# Fitting an antibody Fv to a Rhizobium response regulator receiver protein

A methionine, its flexible sulfur-containing side chain projecting from a helix, sat among valines and leucines at the site modelled on this Rhizobium response regulator receiver protein. The binder was an antibody Fv. All structures and binding outcomes here were computed, not measured in the lab.

Target sequence: MARILVVEDEPLIRFALADELADEGHVVIECCNVLEAVAALGMNDCIDAVVTDVDMPGGLSGVDLARMLAIVRPSVPVWMTSGRDVDVSEFGETVVFMPKPYDLAALRNGISTRLRANEKLKARTLALVRSRSTSF

Starting Fv: VH: EVQLVQSGAEVKKPGSSVKVSCKASGGTFIVYTISWVRQAPGQGLEWMGGIIPFFKYGNYAQKFQGRVTITADESTSTAYMELSSLRSEDTAVYYCARRYIFGAMFDSWGQGTLVTVSS VL: NFMLTQPHSVSESPGKTVTISCTRSSGSIGDSYIYWYQQRPGSAPTTVIYRNDKRPSGVPDRFSGSIDSSSNSASLTISGLKTEDEADYYCQSLESSNVNTVFGGGTKLTVL

Structure prediction before any mutation:
Amino acid sequence: MARILVVEDEPLIRFALADELADEGHVVIECCNVLEAVAALGMNDCIDAVVTDVDMPGGLSGVDLARMLAIVRPSVPVWMTSGRDVDVSEFGETVVFMPKPYDLAALRNGISTRLRANEKLKARTLALVRSRSTSF
Amino acid sequence: EVQLVQSGAEVKKPGSSVKVSCKASGGTFIVYTISWVRQAPGQGLEWMGGIIPFFKYGNYAQKFQGRVTITADESTSTAYMELSSLRSEDTAVYYCARRYIFGAMFDSWGQGTLVTVSS
Amino acid sequence: NFMLTQPHSVSESPGKTVTISCTRSSGSIGDSYIYWYQQRPGSAPTTVIYRNDKRPSGVPDRFSGSIDSSSNSASLTISGLKTEDEADYYCQSLESSNVNTVFGGGTKLTVL
């Protein structure tokens, strides 16, 4: 179970994605634009993943959100969706680009796979720290 | 601890404009929102507007829309507030205040800048 | 968009307890966090309560905050009043926009 922020201005797309993720047992926080997402990040201590559309009304894009997240929450993976080509190379592996139309099940599965990988990496890091603290 | 240092007091004539600066020392604007809040003599705090320097995004209270311009220079960690078409009612102490982009608490306040508008 | 309404003034004796209310005009008080500031004459405001009920480091535990959904209000409570608590107190919240801020009208606390 994870807490996932979904940032999408089109209600039917947002609801369908939120329902798909909630059916997996995730807690979904829905936002219509970048400023709502920033407020939600302030009210939610643990966001495990972000799915954001690129082009949204309100003057800020999903690229703007991803750039801020890269500084403030660099360990949080981001899925960026768009109907146009977007260069995401500046983000390395933290951002996954999903061109529209995308398969909801594929996006859900990609998120679950990345979150499982992050859990394994956290566990391995803790084991390394513990092994360095033990004299043998 | 961040200190917000504002420019000095100003005396202005009606119809002119004023530009107040706010410099962050010991910190950065990169993940913060900078707001401008004024306080007329004997009155409460009045939010004028704010800017998110990282996003180059700002908004203003409706009362000040068209008269206020808020800008920031990230390279110098300095924010600016310019208020035009000054009236005697604009006599106030002007504060800058900083808050984390994912929060609402103003965790640092400038010392205040007195702007006096008199003929 | 909404307003935050505070009593204009309150007074109480040293050692007693005072409560300052902050009532939200539209929407729910629970929609956004409430913050409380103390302002002494000639000084910039300082935070005494953040995120409804939390104290910054250095703020005495006699300061507390609460939310009441039934009255659509927040409260700042100061117990064991001291003369140094005499100040103006403001509540504050964000609108749905991240940059737009709403302050209450302020409450003058007199300690008699």

Numbering runs sequentially along each chain, not by an antibody scheme. At the start, heavy-chain Phe54, Phe55, Ile101 and Phe102 surrounded that methionine, target Met68. Light-chain Tyr33 lay against target Met43, and light-chain Arg51 formed a salt bridge with target Asp45.

## 1. Heavy-chain Phe55 to Tyr

If tested, the heavy-chain Phe55 to Tyr mutant was expected to come out far behind the running best, the starting design. In CDR-H2, the phenylalanine had nestled among target Val34, Val38, Leu60, Asp64 and Met68. The mutant could not be placed reliably, so its contacts were unknown. A hydroxyl may have been costly to bury in this mostly nonpolar spot. Phe55 stayed.

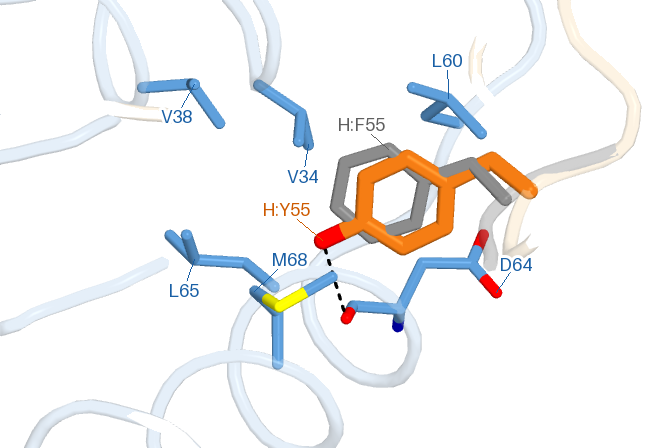
Heavy-chain Phe55 to Tyr, with the old side chain gray, the new one orange, and target residues including Val34, Val38, Leu60 and Met68 blue. Only one of the repeated predictions is pictured each time, with dashes for its possible hydrogen bonds; some don't hold up in repeat predictions, and the text doesn't count them.

## 2. Heavy-chain Phe102 to Trp

With heavy-chain Phe102 to Trp, the Fv ranked far below the running best in predicted binding. This CDR-H3 ring had contacted target Val38, Leu41, Met68, Leu69, Val72 and Arg73. No trustworthy complex emerged with tryptophan, whose larger indole plausibly did not fit between the helices. The replacement was dropped.

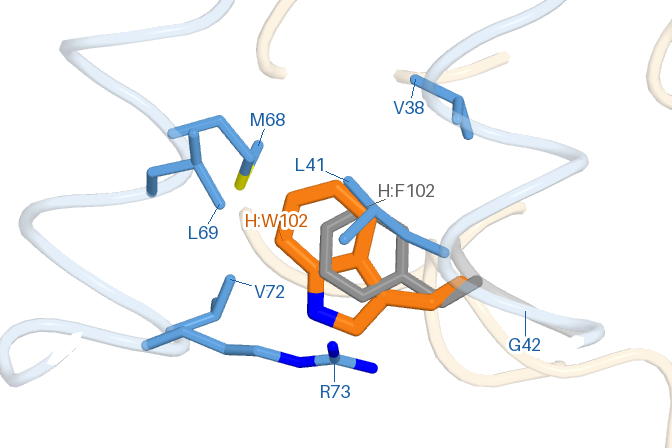
Heavy-chain Phe102 to Trp, with target Val38, Leu41, Met68, Val72 and their neighbours.

## 3. Heavy-chain Tyr57 to Ser

Heavy-chain Tyr57 to Ser led to a predicted loss of affinity. The CDR-H2 tyrosine had rested on target Leu35 and Leu60, whereas serine only grazed them. A short polar side chain probably left those leucines poorly covered, and Tyr57 was retained.

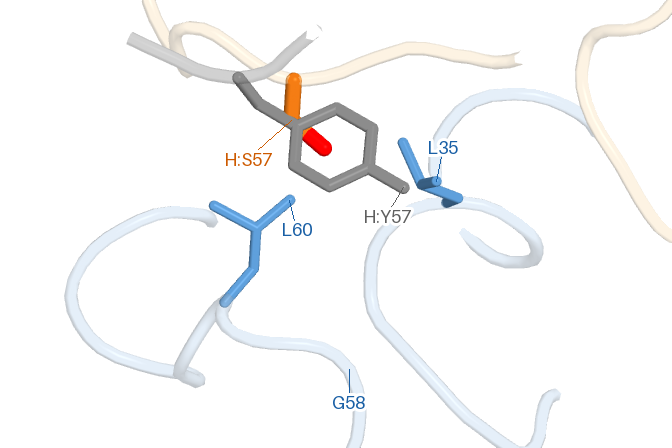
Heavy-chain Tyr57 to Ser, beside target Leu35, Gly58 and Leu60.

## 4. Heavy-chain Ile101 to Gln

Next came heavy-chain Ile101 to Gln, and modelled affinity worsened sharply. The CDR-H3 isoleucine had leaned on target Met68, while the mutant had no dependable binding geometry. A polar amide was presumably a poor partner for the greasy methionine side chain. Ile101 remained.

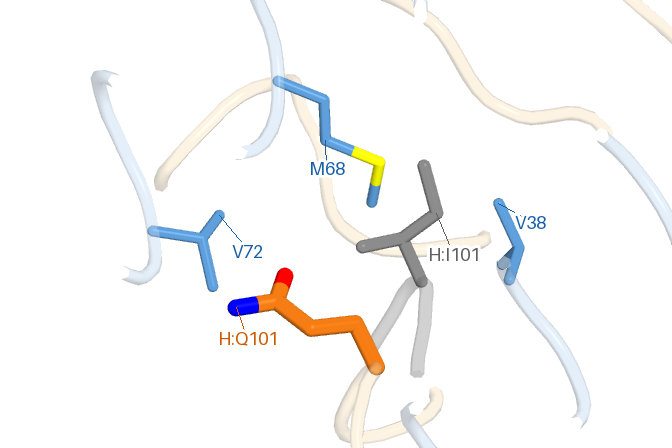
Heavy-chain Ile101 to Gln, with target Val38, Met68 and Val72.

## 5. Heavy-chain Val31 to Ile

Between the running best and the heavy-chain Val31 to Ile mutant, neither was predicted to be the clearly better binder. Both side chains met target Val72 from CDR-H1. The extra carbon preserved the hydrophobic contact but found no new partner, and Val31 was kept.

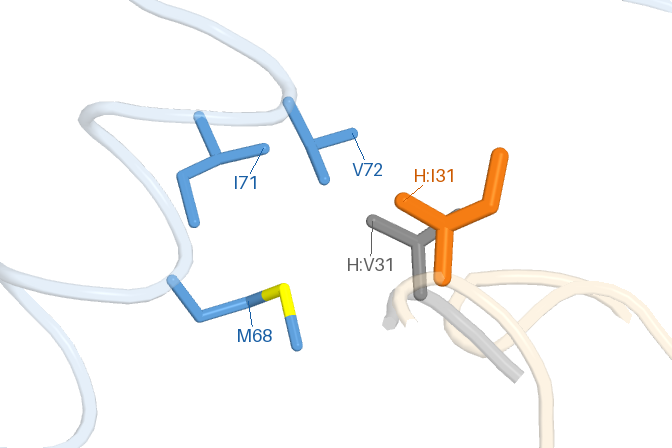
Heavy-chain Val31 to Ile, near target Met68, Ile71 and Val72.

## 6. Heavy-chain Phe55 to Ile and Ile101 to Asp, light-chain Tyr33 to His

A mutant combining heavy-chain Phe55 to Ile, heavy-chain Ile101 to Asp and light-chain Tyr33 to His was expected to finish far behind the running best if tested. Both original heavy-chain residues had touched target Met68, and the CDR-L1 tyrosine had covered target Met43. The new complex was too uncertain to read. Losing a ring or putting a charge beside methionine could each have hurt, but no single replacement could be blamed. None was carried forward.

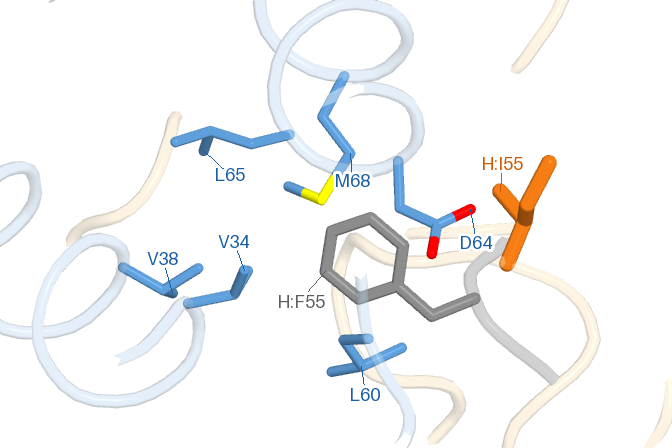
Heavy-chain Phe55 to Ile, with target Val34, Val38, Leu60, Met68 and their neighbours.

## 7. Light-chain Ser97 to Arg

With light-chain Ser97 to Arg, the Fv ranked far above the running best in computed binding. The CDR-L3 serine had only brushed target Leu35, and arginine lightly reached target Asn33 and Glu36 as well. A positive charge near the glutamate may have helped, although no salt bridge was seen and such faint contacts did not explain the size of the gain. This mutant became the running best.

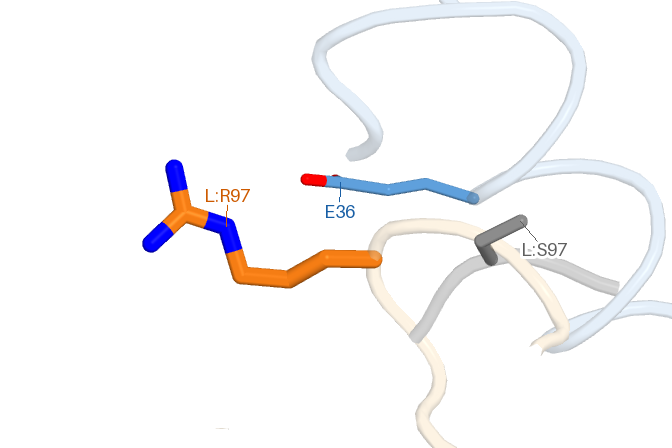
Light-chain Ser97 to Arg near target Glu36, with the old binder laid onto the new pose.

## 8. Light-chain Val99 to Ile

Light-chain Val99 to Ile gave roughly the same predicted affinity as the running best. The CDR-L3 valine had contacted target Leu35, and isoleucine extended this to target Val38 and Ala39. There seemed to be room for the larger side chain, but the broader contact brought no clear benefit. Val99 stayed.

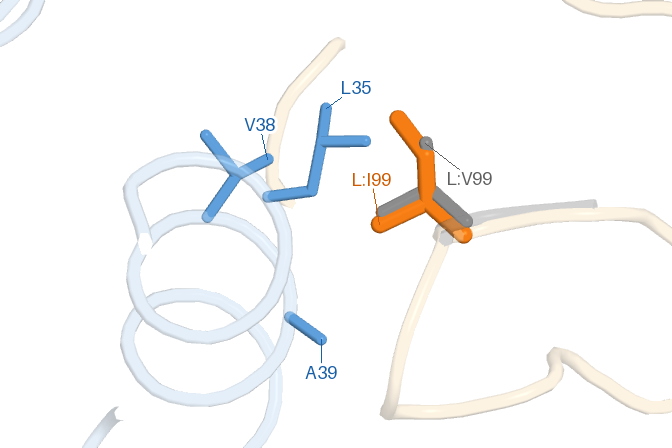
Light-chain Val99 to Ile, with target Leu35, Val38 and Ala39.

## 9. Heavy-chain Tyr57 to Asn

Heavy-chain Tyr57 to Asn was tried, and computed affinity worsened greatly. Like serine earlier, asparagine kept only glancing contact with target Leu35 and Leu60, where the ring had lain. Both results suggested that these leucines needed a broad nonpolar face that small polar residues could not supply. Tyr57 was kept.

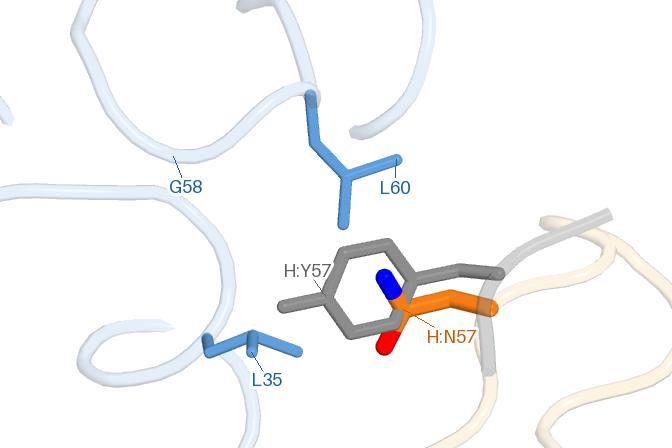
Heavy-chain Tyr57 to Asn, beside target Leu35, Gly58 and Leu60.

## 10. Light-chain Ser96 to Phe

Of the running best and the light-chain Ser96 to Phe mutant, the better predicted binder was the running best. The CDR-L3 serine had skimmed target Leu35, Glu36 and Ala39, while phenylalanine pressed against target Glu36, Ala39 and Ala40. Closer contact did not pay, perhaps because the ring shielded the charged glutamate from water. Ser96 remained.

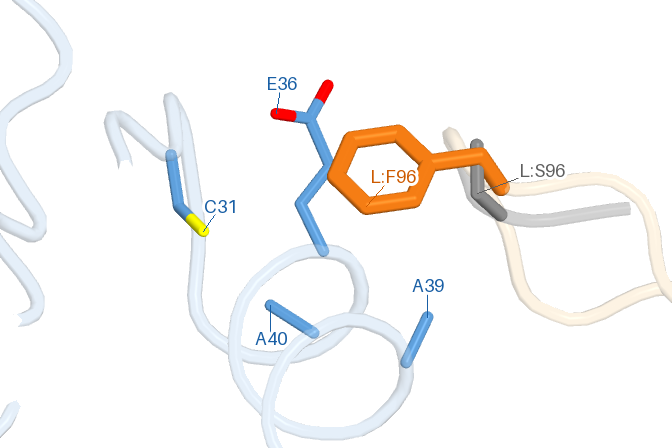
Light-chain Ser96 to Phe, with target Cys31, Glu36, Ala39 and Ala40.

## 11. Heavy-chain Tyr100 to Leu

Put to the test, heavy-chain Tyr100 to Leu was expected to trail the running best by a wide margin. In the running best, this CDR-H3 tyrosine made only slight contact with target Val72, and leucine made no lasting contact at all. Elsewhere, heavy-chain Phe102 picked up target Leu69, and light-chain Val99 picked up target Val38. These shifts did not account for the loss; the ring may have supported the loop's shape. Tyr100 stayed.

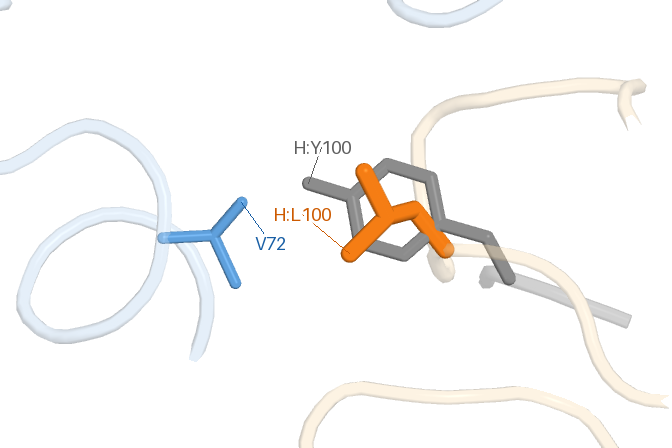
Heavy-chain Tyr100 to Leu, near target Val72.

## 12. Heavy-chain Phe102 to Leu

With heavy-chain Phe102 to Leu, the Fv was predicted to rank above the running best as a binder. Leucine kept the ring's contacts with target Val38, Leu41, Met68 and Val72, giving up target Arg73. Taken with the tryptophan result, this suggested a hydrophobic recess better suited to a compact, branched side chain than to a bulky aromatic. The replacement joined light-chain Arg97 in the running best.

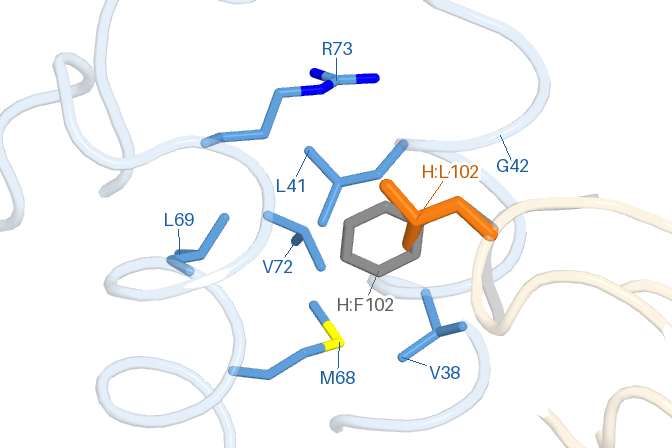
Heavy-chain Phe102 to Leu, with target Val38, Leu41, Met68, Val72 and their neighbours.

## 13. Heavy-chain Val31 to Leu, Thr33 to Val and Phe54 to Met

Together, heavy-chain Val31 to Leu, Thr33 to Val and Phe54 to Met produced a predicted affinity gain. In CDR-H1, position 31 went from resting on target Val72 to merely brushing it and target Ile71, while position 33 had no consistent target contact before or after. In CDR-H2, methionine kept the ring's contacts with target Met68 and Ile71 but lost target Arg67.

A flexible side chain may have settled more comfortably on the helix, but the contacts offered no clear explanation and no replacement was isolated. All three entered the running best.

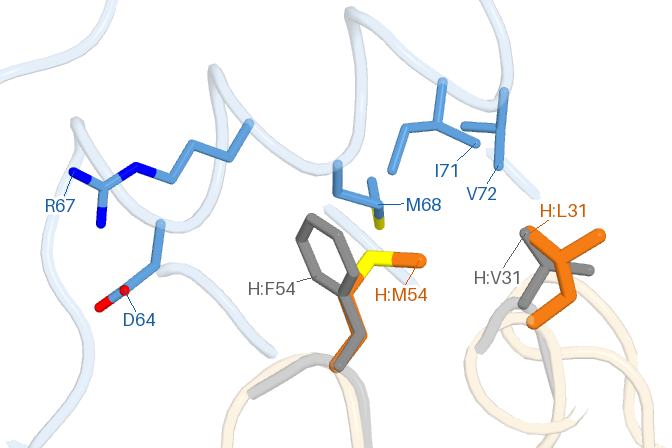
Heavy-chain Phe54 to Met and Val31 to Leu, with target Asp64, Arg67, Met68, Ile71 and Val72.

## 14. Light-chain Ser32 to Thr

Light-chain Ser32 to Thr followed, and predicted affinity was about maintained. Either CDR-L1 residue made only marginal contact with target Met43, so the added methyl group apparently had little to do. Ser32 was retained.

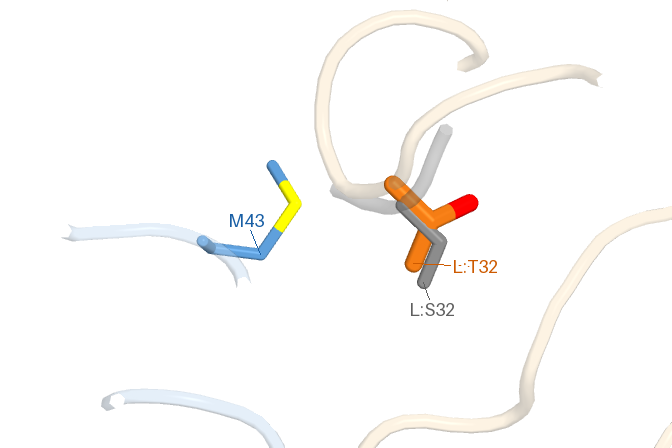
Light-chain Ser32 to Thr, beside target Met43.

## 15. Light-chain Asn98 to Met

Between the light-chain Asn98 to Met mutant and the running best, the stronger modelled binder was the running best. The CDR-L3 asparagine had just reached target Leu35. Methionine settled against target Val38, but heavy-chain Met54 lost its contact with target Ile71. The longer side chain may have nudged the Fv, trading one contact for another across the interface. Asn98 stayed.

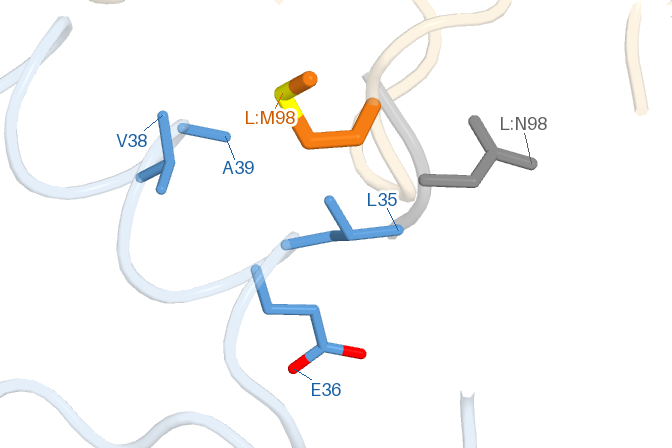
Light-chain Asn98 to Met, with target Leu35, Glu36, Val38 and Ala39.

## 16. Heavy-chain Tyr100 to Phe

If tested, heavy-chain Tyr100 to Phe was expected to come out about level with the running best. Phenylalanine sat more firmly against target Val72, which tyrosine had only grazed. Set beside the leucine result, this suggested that the aromatic ring mattered and the hydroxyl was dispensable. Tyr100 was kept.

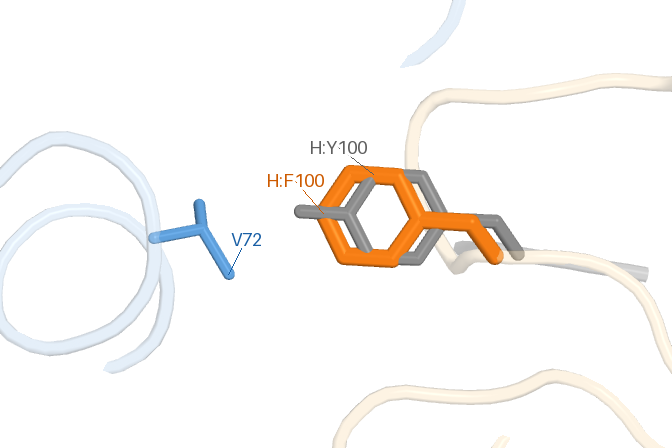
Heavy-chain Tyr100 to Phe, near target Val72.

## The overall best design

Mutant 13 was the overall best, with predicted binding far better than the start. It carried light-chain Ser97 to Arg and heavy-chain Val31 to Leu, Thr33 to Val, Phe54 to Met and Phe102 to Leu, and its interface was modelled with confidence.

Final Fv: VH: EVQLVQSGAEVKKPGSSVKVSCKASGGTFILYVISWVRQAPGQGLEWMGGIIPMFKYGNYAQKFQGRVTITADESTSTAYMELSSLRSEDTAVYYCARRYILGAMFDSWGQGTLVTVSS VL: NFMLTQPHSVSESPGKTVTISCTRSSGSIGDSYIYWYQQRPGSAPTTVIYRNDKRPSGVPDRFSGSIDSSSNSASLTISGLKTEDEADYYCQSLESRNVNTVFGGGTKLTVL

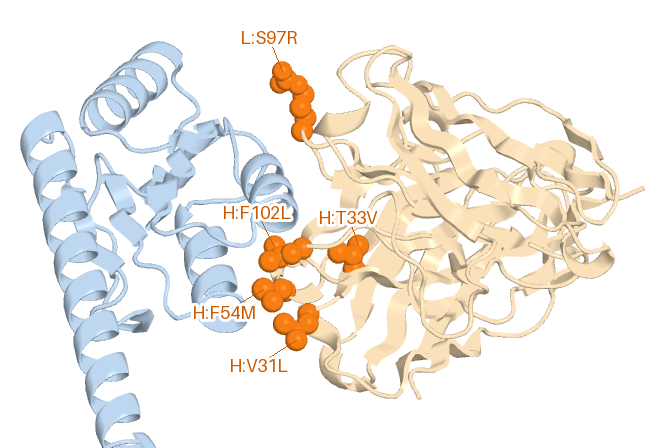
The whole final complex, with the target pale blue, the binder pale orange and the side chains that differ from the start as orange spheres.

## What this target wants from a binder

The predictions favored a well-fitted hydrophobic cover over target Met68, Val38 and their neighbours, supplied mainly by the heavy chain. That meant phenylalanine at heavy-chain 55, a broad ring at 57 over target Leu35 and Leu60, nonpolar isoleucine at 101, and leucine in preference to an aromatic at 102. They also favored an aromatic at heavy-chain 100, despite its modest contact. Heavy-chain Met54 was supported only in combination with Leu31 and Val33.

On the light chain, Tyr33 covered target Met43, and valine or isoleucine at 99 served about equally against target Leu35. Arginine at light-chain 97, near target Glu36, was strongly favored over serine.

The predictions argued against added polarity at heavy-chain 55 and 101, small polar residues at 57, leucine at 100 and tryptophan at 102. They also disfavored larger hydrophobic side chains at light-chain 96 and 98, even though these made closer contact with the target.